Changing a nanobody against a Rhodovibrio phosphoesterase

The target is a calcineurin-like phosphoesterase superfamily protein from Rhodovibrio.

Target sequence: MPETFLIADLHFGHANILRYETTNRPFPDVATHDATLIARWNARVGPRDTVWVLGDFAWSPAAAKAALRALQGRIQLVMGDHDRRWLGGDGLGFDAVAEVHGAVKIAKDTLLTHVPAILGPKYARNIHGHTHSRAVGDGAHVCVSVEHTGLAPLTWAEVQARFQEDGRGANSAPS

Starting nanobody, numbered sequentially along the chain: EVQLVESGGGLVQAGGSLRLSCVASGINFDTNGMAWYRQPPGNERDWVATIIRALIMYADSVKGRFTVSRDNAKNTLYLQMNSLEPEDTATYYCWDALYDIWGQGTLVTVSS

Predicted starting complex, target first:
């Protein structure tokens, strides 16, 4: 059965992220960083699997193009702050990934966003990126920035288990 | 157990060529990222080239002179080095990105 994965804030090609996230991205250079993230993704994600990327995929069109050539699976992107830097540049239109979204409702009550969302009465859960190592769990939010995922995509089931650690039930995997 | 063993180093005149090999055991080249690094005498280890599936990348200092390739049937990574310069003198290492393991290295000395 194809699997659904979630991850955020890969920052392909972003050399300065290594200065900001020294503990969780302990790499000497961006080439080593990017190669490691690709390897860990491909160890879990097969060609028929889907990966939701919850923003900040790459820092430039060149880095995005390189990563997209190497990564397995179908990518569904939720736009982050910096994805306008690569999407639309260097021949990379919306068809560079399977889907592009601003925010997405999945399952009955779960919202996918780049930034953490304030949840109204229609959503019980938010899966997001953006906050990197500044994780803020509260039973309704799970951050999937690579700093929290061991630099690899998490399955839907793994994300649901993180909600359950604070007493909330799991939803069925999307699609 | 995963092991990487480099070979093919030696002494060569400037302008010459060498081909380095890295034989891997216990890994699958088809999905793993592999890379070449080099450590010049008295300096830090520098990235040279990466190969992951269809992606091939080179450091600016070696573009056009070095070519990375692989033979999946032999589990062997190659570095073809042409137009060698004295600045290419270093111990060359192969690296597996998934397991974060290194070979022991092979010394390349380029004389002027």
């Amino acid at each position: 059965m194809p699997e659904t994965f979630l991850i955020a804030d890969l920052h392909f090609g972003h050399a300065n992220i290594l200065r900001y996230e020294t503990t969780n991205r302990p790499f000497p250079d961006v080439a080593t960083h990017d190669a490691t993230l690709i390897a860990r993704w491909n160890a879990r994600v097969g060609p028929r699997d889907t990966v939701w990327v919850l923003g900040d995929f790459a820092w430039s069109p060149a880095a995005a193009k390189a990563a997209l050539r190497a990564l397995q699976g179908r990518i569904q992107l939720v736009m982050g702050d910096h994805d306008r830097r690569w999407l639309g540049g260097d021949g990379l239109g919306f068809d560079a990934v399977a889907e592009v979204h601003g925010a997405v409702k999945i399952a009955k009550d779960t919202l996918l966003t780049h930034v953490p969302a304030i949840l109204g009465p229609k959503y019980a859960r938010n899966i997001h990126g953006h906050t990197h190592s500044r994780a803020v769990g509260d039973g309704a939010h799970v951050c999937v920035s690579v700093e929290h995922t061991g630099l690899a995509p998490l399955t839907w089931a793994e994300v649901q288990a993180r909600f359950q650690e604070d007493g909330r039930g799991a939803n069925s995997a999307p699609s | 157990e995963v092991q990487l063993v480099e070979s093919g180093g030696g002494l060569v005149q400037a302008g010459g060529s060498l081909r380095l090999s890295c034989v891997a055991s216990g890994i699958n080249f088809d999905t793993n990222g592999m890379a070449w690094y080099r450590q010049p005498p008295g300096n830090e280890r520098d990235w040279v080239a990466t190969i992951i599936r269809a992606l091939i990348m080179y450091a600016d200092s070696v573009k056009g002179r070095f070519t990375v390739s692989r033979d999946n049937a032999k589990n062997t990574l190659y570095l073809q080095m042409n137009s060698l310069e004295p600045e290419d003198t270093a111990t060359y290492y192969c690296w597996d990105a998934l397991y974060d393991i290194w070979g022991q290295g092979t010394l390349v000395t380029v004389s002027s």

Every structure and outcome described here was computed, and none was measured in an experiment.

Round 1. L98->G, in CDR3, was predicted to be severely damaging. The leucine had rested against A39 and A43 on a target helix, and with glycine the nanobody could not be placed reliably. Alanines leave a shallow, nonpolar surface that a partner's side chain can cover, and glycine probably left it bare. The starting design remained the baseline.

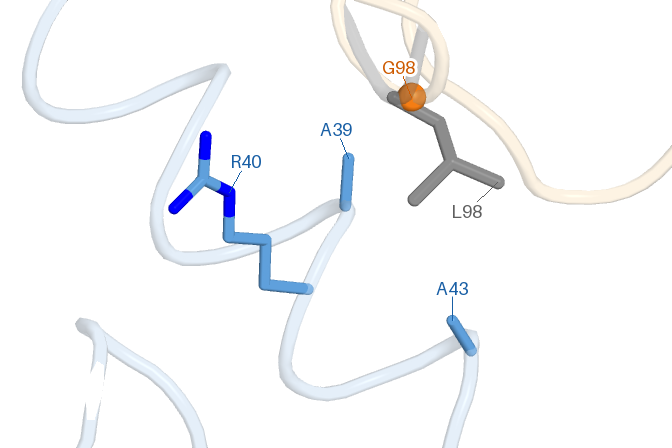
L98->G beside target A39, R40 and A43, with the old side chain gray, the new one orange and target residues blue. Only one of the repeated predictions is pictured each time, with dashes for its possible hydrogen bonds; the text counts only contacts that most of the models share.

Round 2. The CDR2 pair R53->N + L55->V was predicted to be damaging and was dropped. Position 53 exchanged packing against target Q72 for a hydrogen bond to the backbone of target A70, while position 55 shifted from target A66 and A70 to R69 and A70. Both side chains became shorter and may have covered the surface less well, but their effects could not be separated.

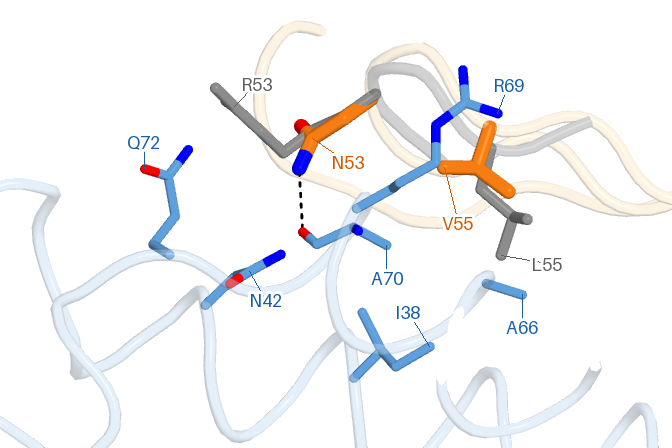
R53->N + L55->V near target A66, R69, A70 and Q72.

Round 3. D100->Q, in CDR3, was predicted to be advantageous and entered the baseline. The aspartate had made no lasting contact, whereas glutamine formed a hydrogen bond with target T36. Glutamine is longer and uncharged, and its amide can both donate and accept hydrogen bonds. Either the new bond or the removal of aspartate could have helped.

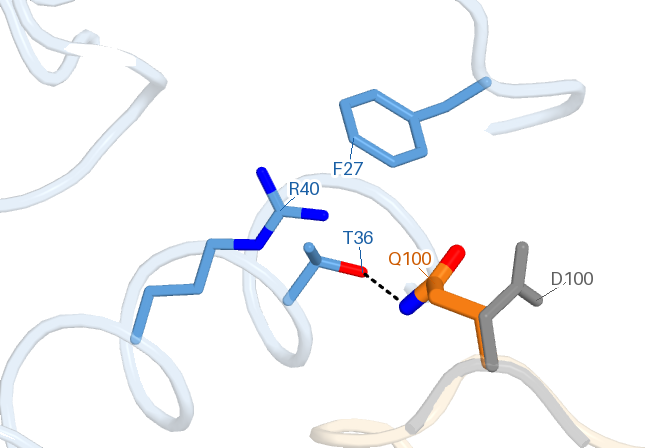
D100->Q with target F27, T36 and R40.

Round 4. For L98->F, the predicted effect was heavily damaging. Leucine had lain against target A39 in the baseline, but phenylalanine left no dependable model of the complex. Together with round 1, this suggested that the site needed a particular size and shape, which a broad, rigid ring did not supply.

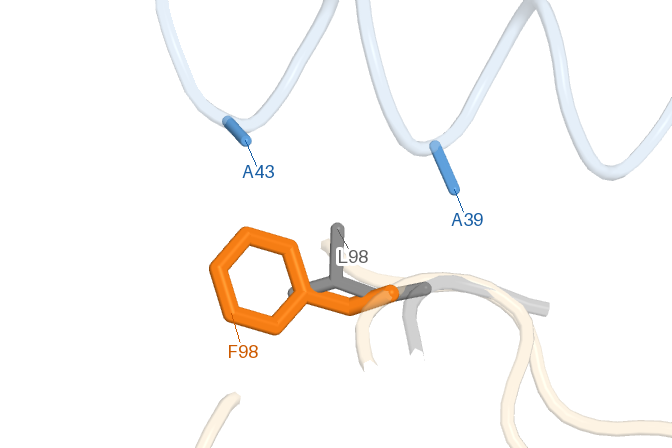
L98->F next to target A39 and A43.

Round 5. D30->F + A54->F, in CDR1 and CDR2 respectively, was predicted to be advantageous, and both changes were kept. Position 30 had no persistent contact before or after. A54 had made a backbone hydrogen bond to target R69, which F54 only grazed. The gains appeared elsewhere: the backbone of binder T31 hydrogen-bonded to target N42, and binder L98 packed against target R40 and A43. The loops may have settled differently, though neither change could be credited alone.

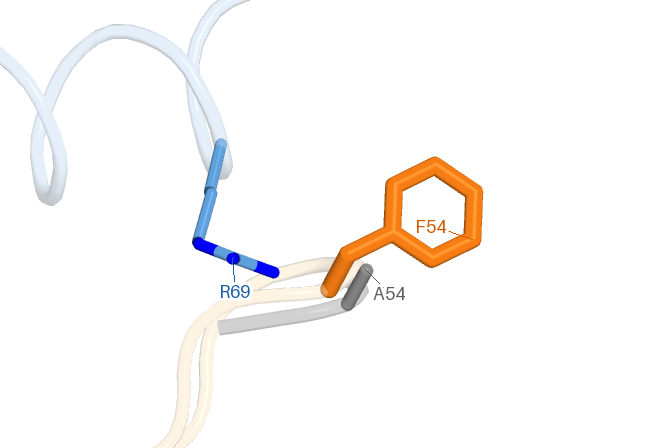
A54->F beside target R69.

Round 6. F54->G proved strongly damaging in the prediction. The light touch on target R69 disappeared, as did the bond from binder T31 to target N42. So slight a direct contact hardly explained the size of the loss. Glycine allows much more backbone freedom, so it may have loosened CDR2.

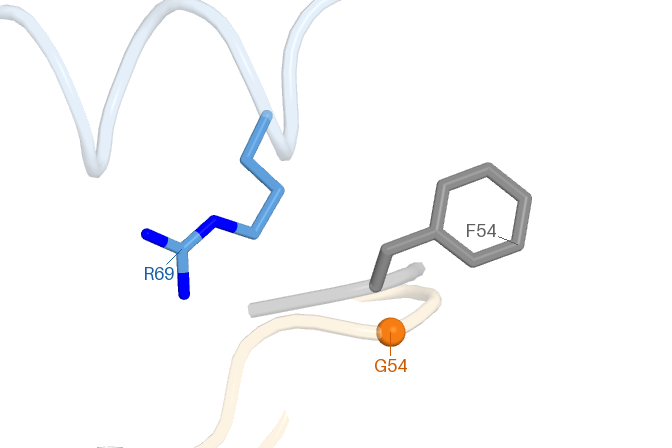
F54->G and target R69.

Round 7. Together, F30->D + Q100->D were predicted to be very damaging. Restoring both starting aspartates removed the hydrogen bond from position 100 to target T36 and the one from binder T31 to target N42. Position 30 still had no stable contact. The result agreed with rounds 3 and 5 but did not show how the cost was shared.

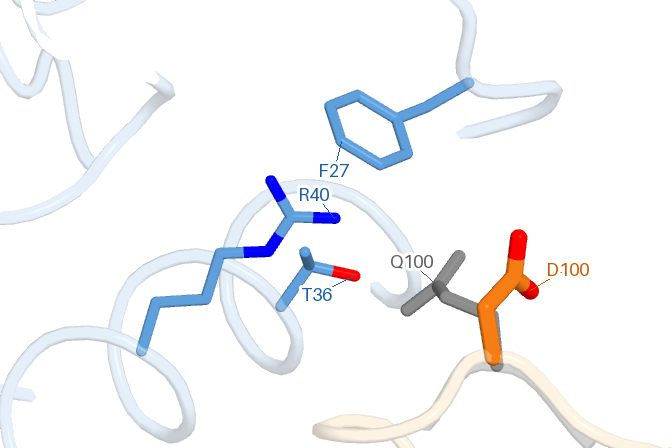
Q100->D near target F27, T36 and R40.

Round 8. A damaging effect was predicted for F54->D + Q100->D. D54 formed a backbone hydrogen bond to target R69, which phenylalanine had only brushed. However, the bonds to target T36 and N42 were lost, and binder R53 stopped packing against target A70. Since aspartate at 100 had already fared worse than glutamine, the decline could not be pinned on D54.

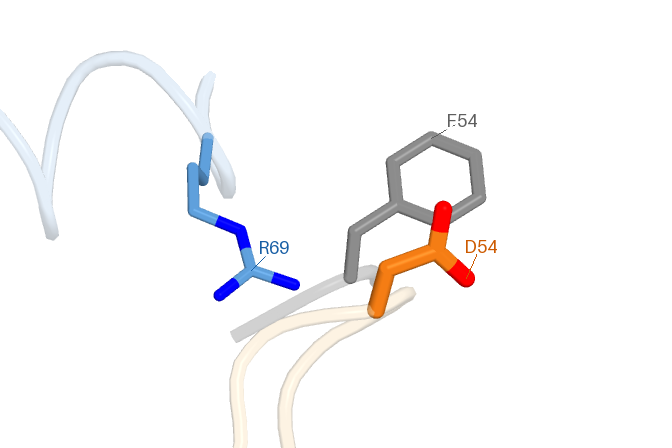
F54->D alongside target R69.

Round 9. M57->V + Q100->S was predicted to be tolerated, with essentially no difference, so the baseline kept M57 and Q100. Valine lost methionine's marginal CDR2 contact with target A66, and the short serine made no lasting bond to target T36. That bond therefore seemed dispensable, at least in this pairing. Removing aspartate may have accounted for part of the gain in round 3.

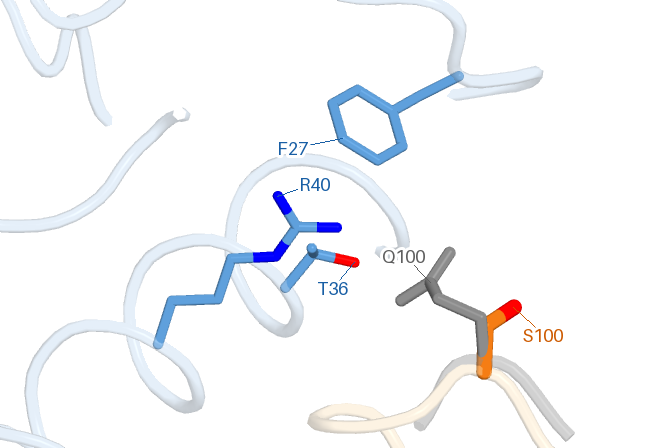
Q100->S with target F27, T36 and R40.

Round 10. L55->Y was predicted to be highly damaging. Tyrosine packed against target A66 and A70 just as leucine had, so the contacts did not explain the outcome. One possibility was that a flat ring fitted this helical surface less snugly than leucine did.

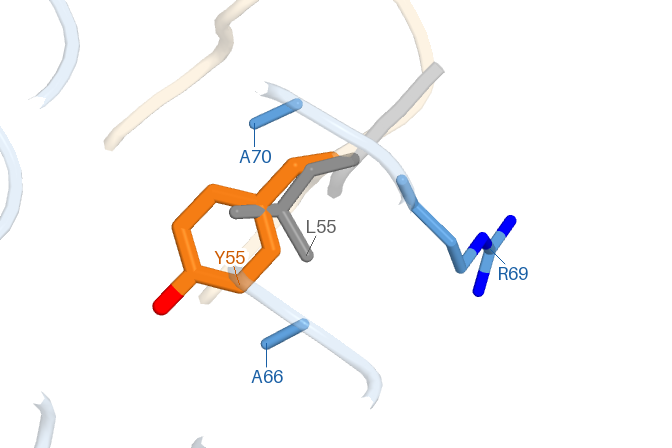
L55->Y against target A66, R69 and A70.

Round 11. On its own, F30->D was predicted to be damaging. Neither residue held a contact with the target, yet the neighbouring binder T31 again lost its backbone bond to target N42. This isolated a contribution from F30, one of the changes in round 5. It probably acted indirectly, perhaps by shaping CDR1.

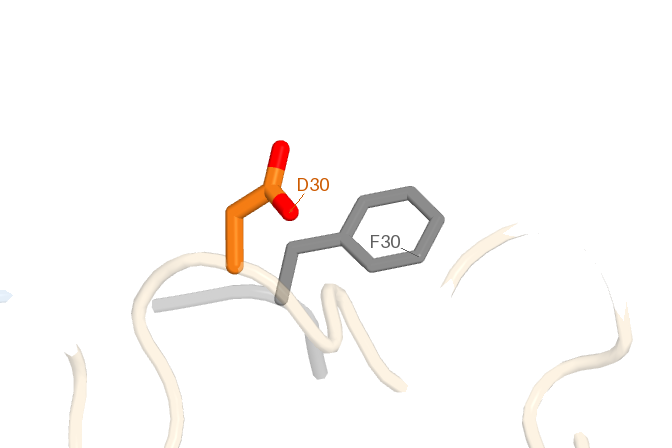
F30->D, with no target residue near enough to be drawn.

Round 12. The prediction for I52->Y, in CDR2, was sharply damaging. Isoleucine had bridged target A35 and I38 on one helix and A70 on another, and with tyrosine no reliable binding arrangement emerged. A compact hydrocarbon side chain suits such a nonpolar junction, where the longer ring and its hydroxyl probably lacked room.

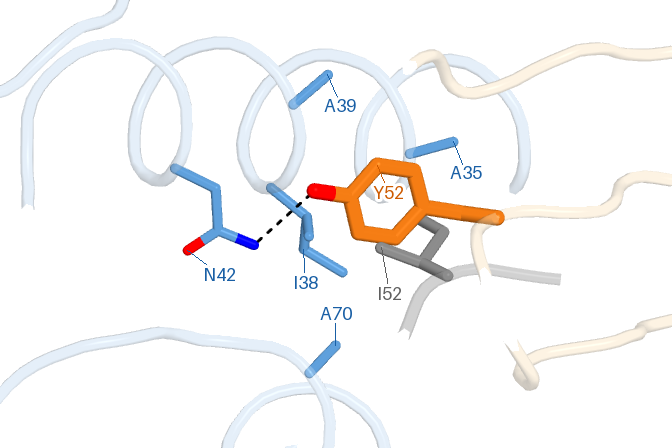
I52->Y among target A35, I38, A39, N42 and A70.

Round 13. R53->Y was predicted to be severely damaging. In the baseline, arginine packed against target A70 and Q72 and hydrogen-bonded to the backbone of target L71, where a helix gives way to a loop. With tyrosine, the placement of the nanobody became uncertain. Arginine's flexible stem and hydrogen-bond-donating tip seemed to suit this corner in a way a stiff ring could not.

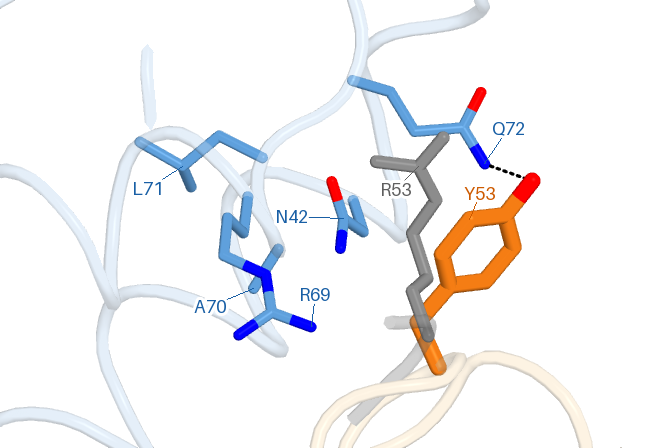
R53->Y near target R69, A70, L71 and Q72.

Round 14. A97->P, in CDR3, was predicted to be advantageous and joined the baseline. Alanine had touched target A35, while proline covered both A35 and A39, and binder T31 gained packing against target Q72. Proline's ring adds nonpolar surface and restricts the backbone, so it may have both filled space along the helix and steadied the loop.

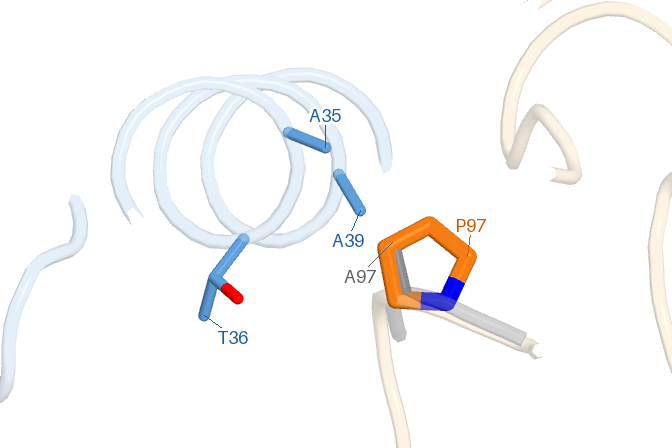
A97->P beside target A35, T36 and A39.

Round 15. Combining R53->K + L98->G was predicted to be deeply damaging. R53 had engaged target A70, L71 and Q72, and L98 had covered target A39, R40 and A43, but the variant could not be positioned with confidence. Glycine at 98 had done the same by itself in round 1, so this revealed little about lysine at 53.

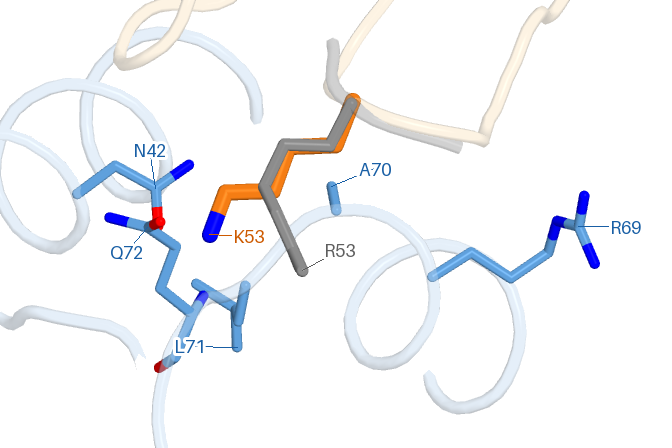
R53->K, laid onto the baseline's pose, with target R69, A70, L71 and Q72.

Round 16. L55->I was predicted to be strongly damaging. Isoleucine kept leucine's contacts with target A66 and A70 but lost R69. Binder F54, which by now packed against R69 and shared a backbone-to-backbone hydrogen bond with it, lost both interactions, and binder T31 left target Q72. Isoleucine matches leucine in size but branches closer to the backbone, which may have displaced the loop.

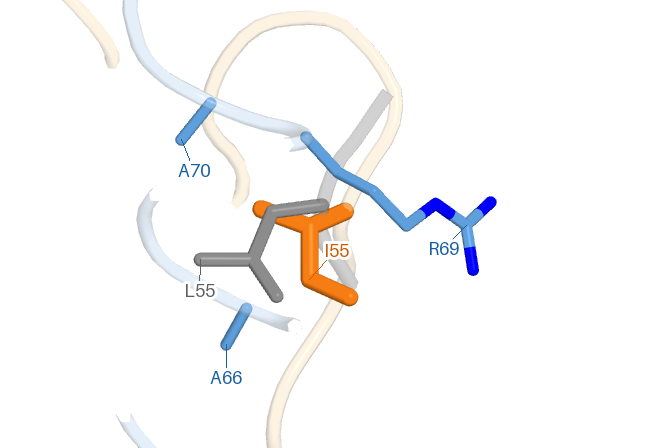
L55->I with target A66, R69 and A70.

The best design was the baseline from round 14, carrying D30->F + A54->F + A97->P + D100->Q. It was predicted to be far better than the start, with a confidently modelled interface.

Final nanobody: EVQLVESGGGLVQAGGSLRLSCVASGINFFTNGMAWYRQPPGNERDWVATIIRFLIMYADSVKGRFTVSRDNAKNTLYLQMNSLEPEDTATYYCWDPLYQIWGQGTLVTVSS

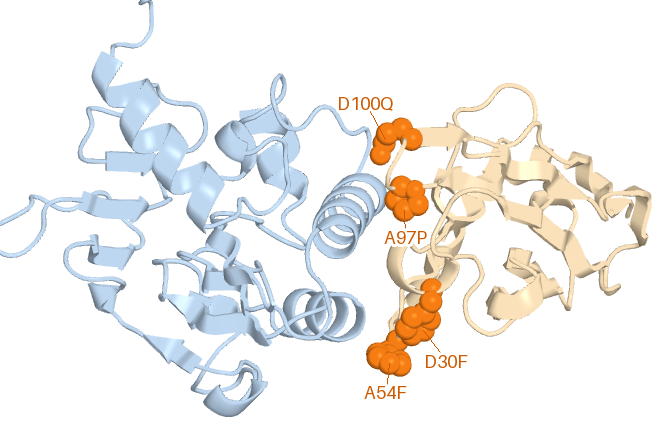
The whole final complex, with the target pale blue, the binder pale orange and side chains that differ from the start as orange spheres.

For this target, the predictions favored closely fitting nonpolar side chains over its alanine-rich helices. Binder I52 bridged target A35, I38 and A70, binder L55 covered A66, R69 and A70, and binder P97 and L98 lay along the stretch from A35 to A43. Binder Y37, W47 and W95, never varied, met target A31 and T32. At the rim, the predictions favored arginine at binder 53 to reach the target's L71 backbone, and phenylalanine at 30 and 54, apparently in part to support the loops. Position 100 did best with a neutral polar residue: glutamine, or possibly serine. The choices to avoid were tyrosine at 52, 53 or 55, isoleucine at 55, phenylalanine at 98, glycine at 54 or 98, and aspartate at 30 or 100.